# Substitutions in a nanobody against endoribonuclease YbeY

The target was endoribonuclease YbeY from the Terrabacteria group, possibly a single domain of it: MSMEIFNETKSDISSYEKLLKEVFAFNKESFSIILTTNKKIKDLNKSYRKVNKVTDVLSFNSDQEDYLGEVFIALKRAFRQAKAYRHSKKREVAFLAVHGYLHLKGYHHDTKEAEEEMLKKQEEILKKVNLKRGI

The starting nanobody, numbered sequentially along its chain: QVQLVESGGGLVQPGRSLRLSCAASGYTFNLIPMAWYRQAPGKQRELVASITLYGRTNYADSVKGRFTISRDNGKNTVYLQMNSLKPEDTAVYYCNVPYLNYWGQGTQVTVSS

All structures here were computed, and the binding outcomes were predicted from them rather than measured.

## Trial 1: tyrosine 54 to glycine, threonine 57 to tyrosine

The binder was modified through tyrosine 54 to glycine and threonine 57 to tyrosine, both in CDR2, and its predicted affinity fell. Tyr54 had rested against the target's Phe6 and Ile34 and hydrogen-bonded to Glu8, while Thr57 had only grazed the target's Gln64. The variant could not be placed reliably. Losing the aromatic ring was a plausible cause, but the substitutions were not tested separately.

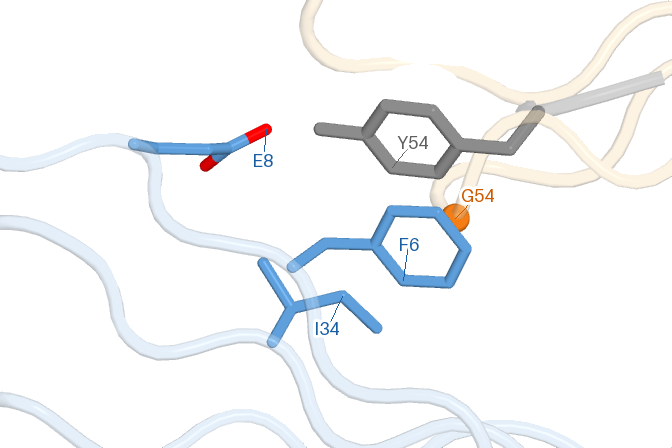
Tyrosine 54 to glycine near the target's Phe6, Glu8 and Ile34, with the old side chain gray, the new residue orange and target residues blue. Throughout, dashed lines are the polar contacts of just the one model drawn; the discussion ignores those that don't recur across predictions.

## Trial 2: tyrosine 54 to aspartate

When tyrosine 54 to aspartate was modeled, the complex was strongly destabilized. No dependable binding arrangement emerged. Aspartate probably suited the site poorly because it offered little surface to the target's hydrophobic Phe6 and Ile34 and brought a negative charge near Glu8.

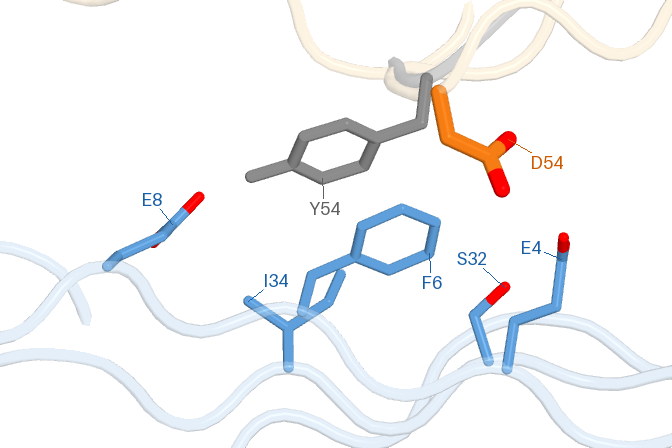
Tyrosine 54 to aspartate, overlaid on the earlier pose, near the target's Phe6, Glu8 and Ile34.

## Trial 3: leucine 31 to proline, tyrosine 54 to aspartate

The variant combining leucine 31 to proline with tyrosine 54 to aspartate was expected to bind far less strongly. Leu31, in CDR1, had lain against Lys40 and Leu44 on a target helix. The new pose was uncertain, and since Asp54 alone had caused a large predicted loss, proline's own effect remained unknown.

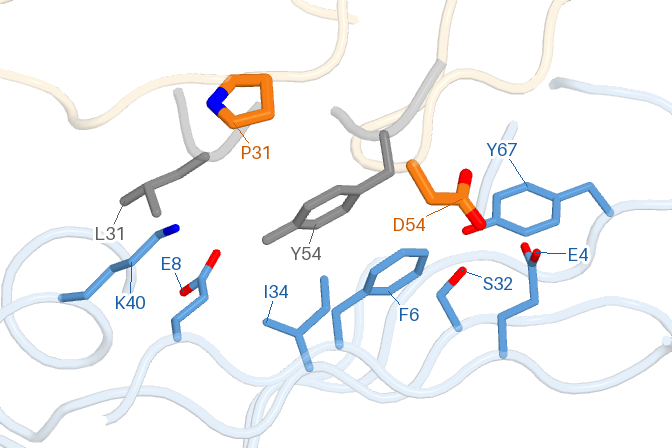
Leucine 31 to proline and tyrosine 54 to aspartate, overlaid on the earlier pose, near the target's Phe6, Glu8, Ile34 and Lys40.

## Trial 4: leucine 53 to methionine

Applied to the best design so far, still the starting nanobody, leucine 53 to methionine was predicted to disfavor binding. This CDR2 leucine had only brushed the target's Glu8, yet the variant had no trustworthy pose. So faint a contact did not explain the loss.

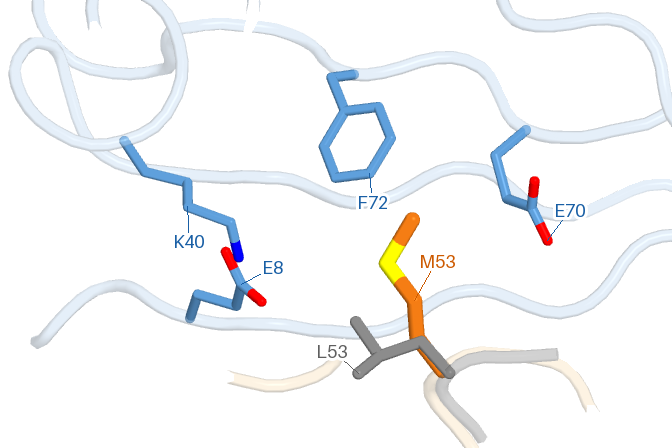
Leucine 53 to methionine near the target's Glu8, Lys40, Glu70 and Phe72.

## Trial 5: tyrosine 27 to asparagine, tyrosine 54 to phenylalanine

With tyrosine 27 to asparagine and tyrosine 54 to phenylalanine, the binder's computed affinity fell. Tyr27, in CDR1, had made marginal contact with the target's Asp43. Phe54 kept the ring but lacked the hydroxyl suited to bonding with the target's Glu8. That may have mattered, although the pose was unreliable and neither substitution was isolated.

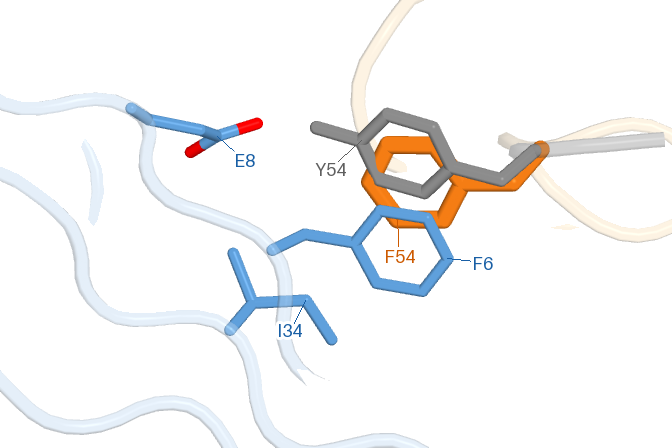
Tyrosine 54 to phenylalanine near the target's Phe6, Glu8 and Ile34.

## Trial 6: leucine 31 to phenylalanine, isoleucine 32 to valine

When leucine 31 to phenylalanine and isoleucine 32 to valine were modeled in CDR1, the complex's stability was essentially unaffected. Phe31 kept contact with the target's Lys40 but lost Leu44. Ile32 had skimmed the target's Tyr48, and Val32 skimmed both Leu44 and Tyr48.

Elsewhere, the binder's Tyr37 gained a hydrogen bond to the target's Asp63, and the binder's Tyr99 reached the target's Phe72. Gains and losses apparently balanced, and neither substitution was kept.

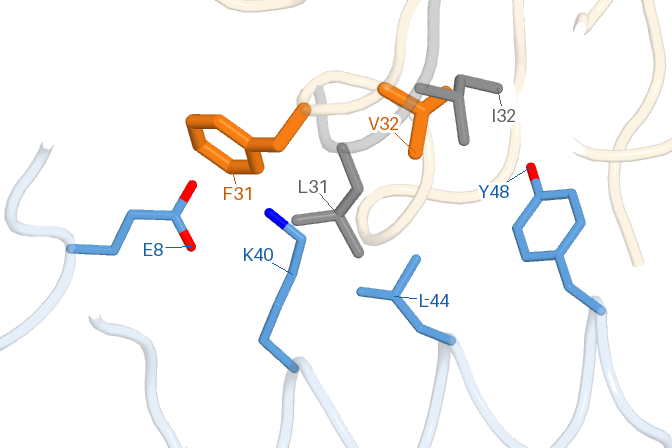
Leucine 31 to phenylalanine and isoleucine 32 to valine near the target's Lys40, Leu44 and Tyr48.

## Trial 7: leucine 31 to tryptophan, proline 33 to glycine

The variant with leucine 31 to tryptophan and proline 33 to glycine was predicted to bind more strongly. Trp31 retained leucine's contacts with the target's Lys40 and Leu44 and extended along the helix to Ser47 and Tyr48. Binder position 33 had no lasting contact before or after, while the binder's Tyr99 gained a hydrogen bond to the backbone of the target's Ser62.

Tryptophan's broad ring may have covered the helix better, and glycine may have let CDR1 adjust, but neither could be credited alone. Both were carried forward in the new best design so far.

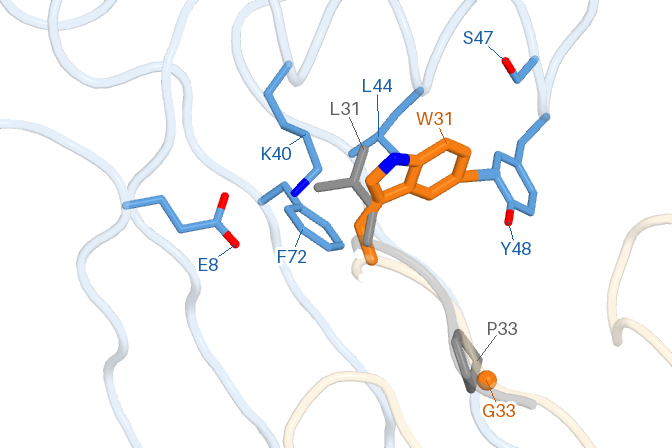
Leucine 31 to tryptophan and proline 33 to glycine near the target's Lys40, Leu44, Ser47 and Tyr48.

## Trial 8: arginine 56 to lysine

Applied to the best design so far, arginine 56 to lysine strongly disfavored binding in the prediction. From CDR2, Arg56 had lain against Gln64 and Tyr67 in a target loop, hydrogen-bonding to Gln64 and to the backbone of Asp66. Lys56 kept only the Tyr67 contact, and the binder's Tyr99 lost its bond to the target's Ser62. Because lysine preserved the charge, the loop seemed to need arginine's flat guanidinium group and its multiple hydrogen-bond donors.

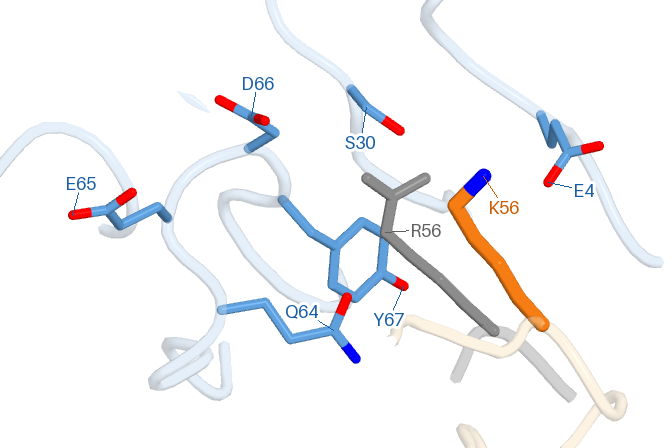
Arginine 56 to lysine near the target's Gln64, Asp66 and Tyr67.

## Trial 9: tyrosine 99 to serine

The binder was next modified through tyrosine 99 to serine, in CDR3, and its predicted affinity rose. Tyr99 had pressed against the target's Tyr48, Phe60 and Asn61 and hydrogen-bonded to the backbone of Asn61 and Ser62. Ser99 touched only Tyr48, and the binder's Trp31 lost contact with the target's Leu44.

However, the backbone of the binder's Ile32 gained a hydrogen bond to the target's Tyr48. Removing a bulky ring may have let CDR1 settle more favorably, outweighing the lost contacts. Ser99 was carried forward.

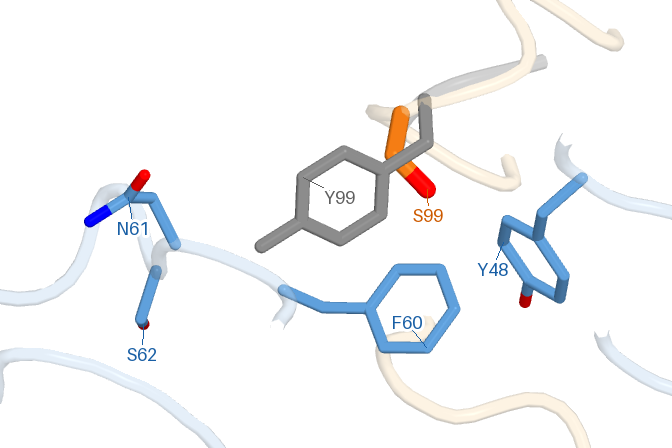
Tyrosine 99 to serine near the target's Tyr48, Phe60, Asn61 and Ser62.

## Trial 10: tyrosine 27 to threonine

When tyrosine 27 to threonine was modeled, the complex was stabilized. Tyr27 had by then been leaning on the target's Lys46, whereas Thr27 made no persistent contact. Nearby, the binder's Phe29 gained contact with the target's Ser47, suggesting an indirect benefit from how CDR1 lay along the helix. Thr27 joined the best design so far.

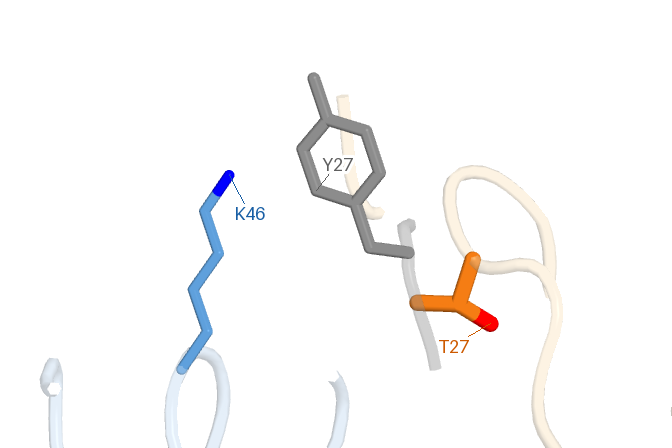
Tyrosine 27 to threonine near the target's Lys46.

## Trial 11: threonine 28 to phenylalanine

The threonine 28 to phenylalanine variant was expected to bind much less strongly. This CDR1 position made only glancing contacts, with the target's Lys39 and Asp43 before and with Asp43 and Ser47 after. Its binder neighbor Phe29, however, came away from the target's Asp43, Leu44 and Ser47. The added ring seemed to disturb that packing without replacing it.

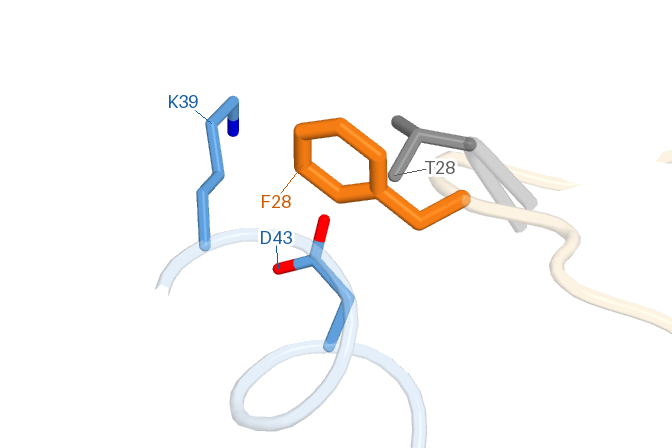
Threonine 28 to phenylalanine, with the old binder overlaid on the new pose, near the target's Lys39 and Asp43.

## Trial 12: tyrosine 54 to serine

Applied to the best design so far, tyrosine 54 to serine was computed to disfavor binding heavily. Tyr54 had covered the target's Phe6, Glu8 and Ile34 and hydrogen-bonded to Glu8, and the variant could not be positioned with confidence. Serine kept a hydroxyl but presumably lacked the ring's reach and packing surface. Being neutral, it also suggested that aspartate's earlier loss involved more than charge.

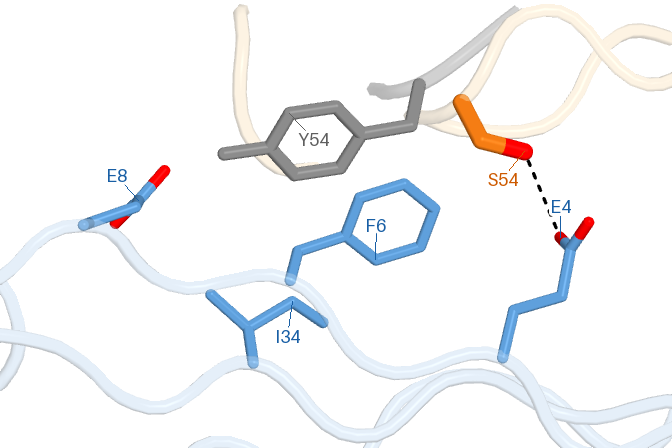
Tyrosine 54 to serine near the target's Phe6, Glu8 and Ile34.

## Trial 13: isoleucine 32 to leucine, tyrosine 54 to asparagine

Through isoleucine 32 to leucine and tyrosine 54 to asparagine, the binder's predicted affinity fell sharply. Ile32 had by then nestled among the target's Leu44, Tyr48, Phe60, Glu70 and Phe72, with its backbone bonded to Tyr48. Leu32 retained only Phe60 and Phe72. Asn54 left tyrosine's site, instead hydrogen-bonding to the target's Ser30 and touching Tyr67.

The binder shifted, with Trp31 moving onto the target's Phe6 and Glu8 and Phe29 leaving the helix. Given the other results at position 54, losing tyrosine could have sufficed, so leucine's share was unclear.

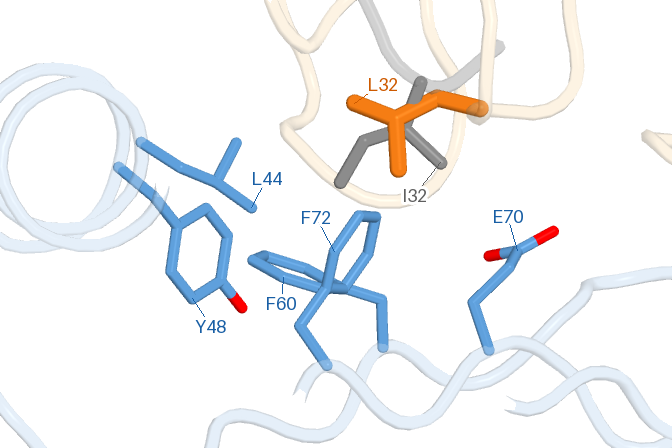
Isoleucine 32 to leucine near the target's Leu44, Tyr48, Phe60, Glu70 and Phe72.

## Trial 14: proline 98 to arginine

When proline 98 to arginine was modeled in CDR3, the complex was greatly destabilized. Pro98 had just reached the target's Asp63. Arg98 lay against Ser62 and Asp63 and hydrogen-bonded to the backbone of Asn61. Meanwhile, the binder's Phe29 lost the target's Asp43 and Leu44, and its Trp31 lost the target's Ser47. The local gain apparently came at the expense of CDR1's hold on the helix.

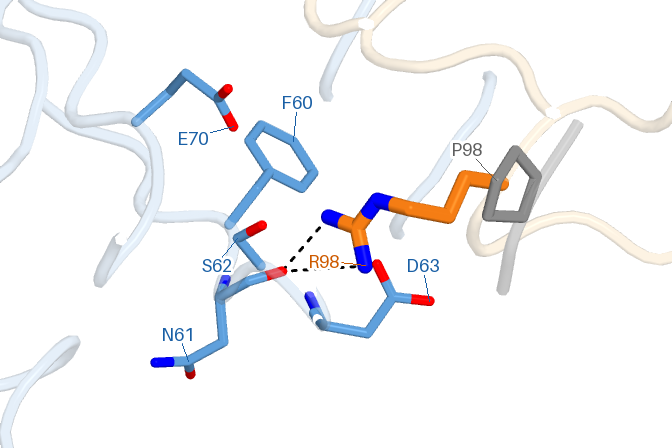
Proline 98 to arginine near the target's Asn61, Ser62 and Asp63.

## Trial 15: tyrosine 102 to histidine

The tyrosine 102 to histidine variant was predicted to bind far less strongly. Tyr102, in CDR3, had lightly touched the target's Lys50, and His102 held no stable contact. The binder's Phe29 again separated from the target's Asp43, Leu44 and Ser47, hinting that tyrosine supported the binding loops indirectly.

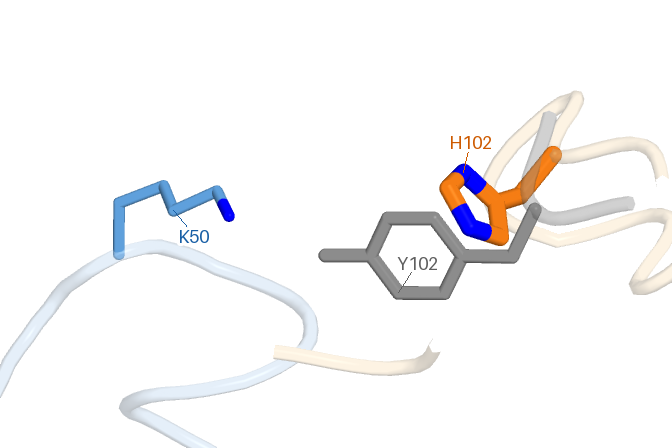
Tyrosine 102 to histidine near the target's Lys50.

## Trial 16: tyrosine 102 to glutamate

Applied to the best design so far, tyrosine 102 to glutamate was predicted to disfavor binding. Despite its opposite charge, Glu102 formed no lasting contact with the target's Lys50, though the binder's Ser99 picked up contact with the target's Tyr48. These changes did not explain the loss.

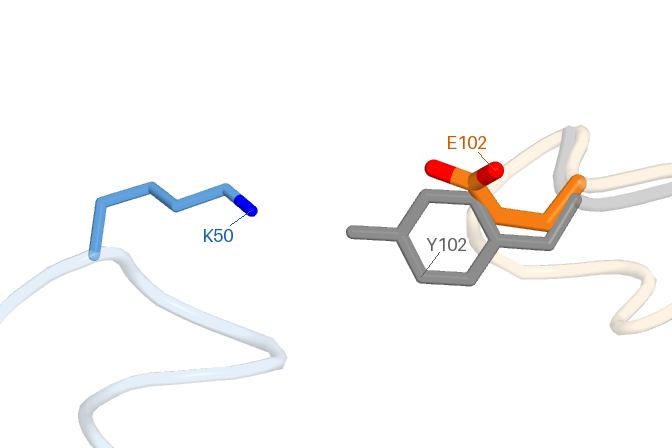
Tyrosine 102 to glutamate near the target's Lys50.

## The resulting design

The overall best came from trial 10 and carried tyrosine 27 to threonine, leucine 31 to tryptophan, proline 33 to glycine and tyrosine 99 to serine. It was predicted to bind far better than the starting nanobody, with a confidently modeled interface.

Its sequence: QVQLVESGGGLVQPGRSLRLSCAASGTTFNWIGMAWYRQAPGKQRELVASITLYGRTNYADSVKGRFTISRDNGKNTVYLQMNSLKPEDTAVYYCNVPSLNYWGQGTQVTVSS

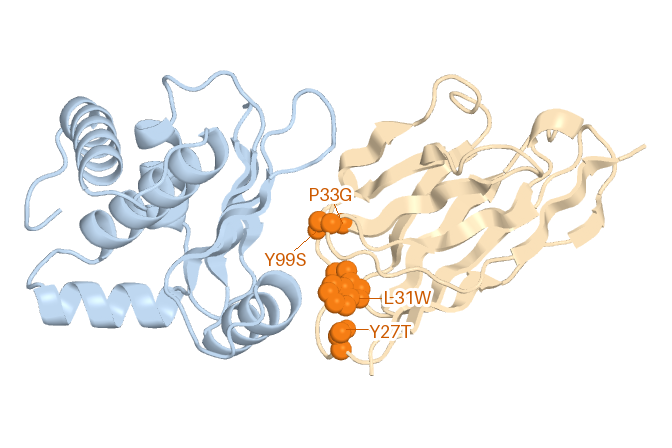
The whole final complex, with the target pale blue, the binder pale orange and side chains differing from the start as orange spheres.

## What the predictions favored against YbeY

In CDR1, the predictions favored aromatic side chains along the target's helix, with Phe29 against Asp43, Leu44 and Ser47, and Trp31 against Ser47 and Tyr48. The binder's hydrophobic Ile32 sat between that helix and the target's Phe60 and Phe72. Smaller residues were favored at binder positions 27 and 99, as was Gly33 together with Trp31.

In CDR2, they favored Tyr54, with a ring for the target's Phe6 and Ile34 and a hydroxyl for Glu8, and Arg56 for hydrogen bonding to the target loop around Gln64 and Asp66. The binder's Ser50, Thr52 and Asn58 also met that loop, while its Leu53 and Leu100 contacted the target's Phe72 and Tyr48, respectively.

The predictions argued against small polar residues at binder position 54, lysine at 56, bulky replacements at 28 and 98, and replacing Leu53 or Tyr102 on the assumption that light contact made them dispensable. Several large predicted losses coincided with Phe29 leaving the target's helix, so preserving that packing appeared more valuable than adding a contact elsewhere.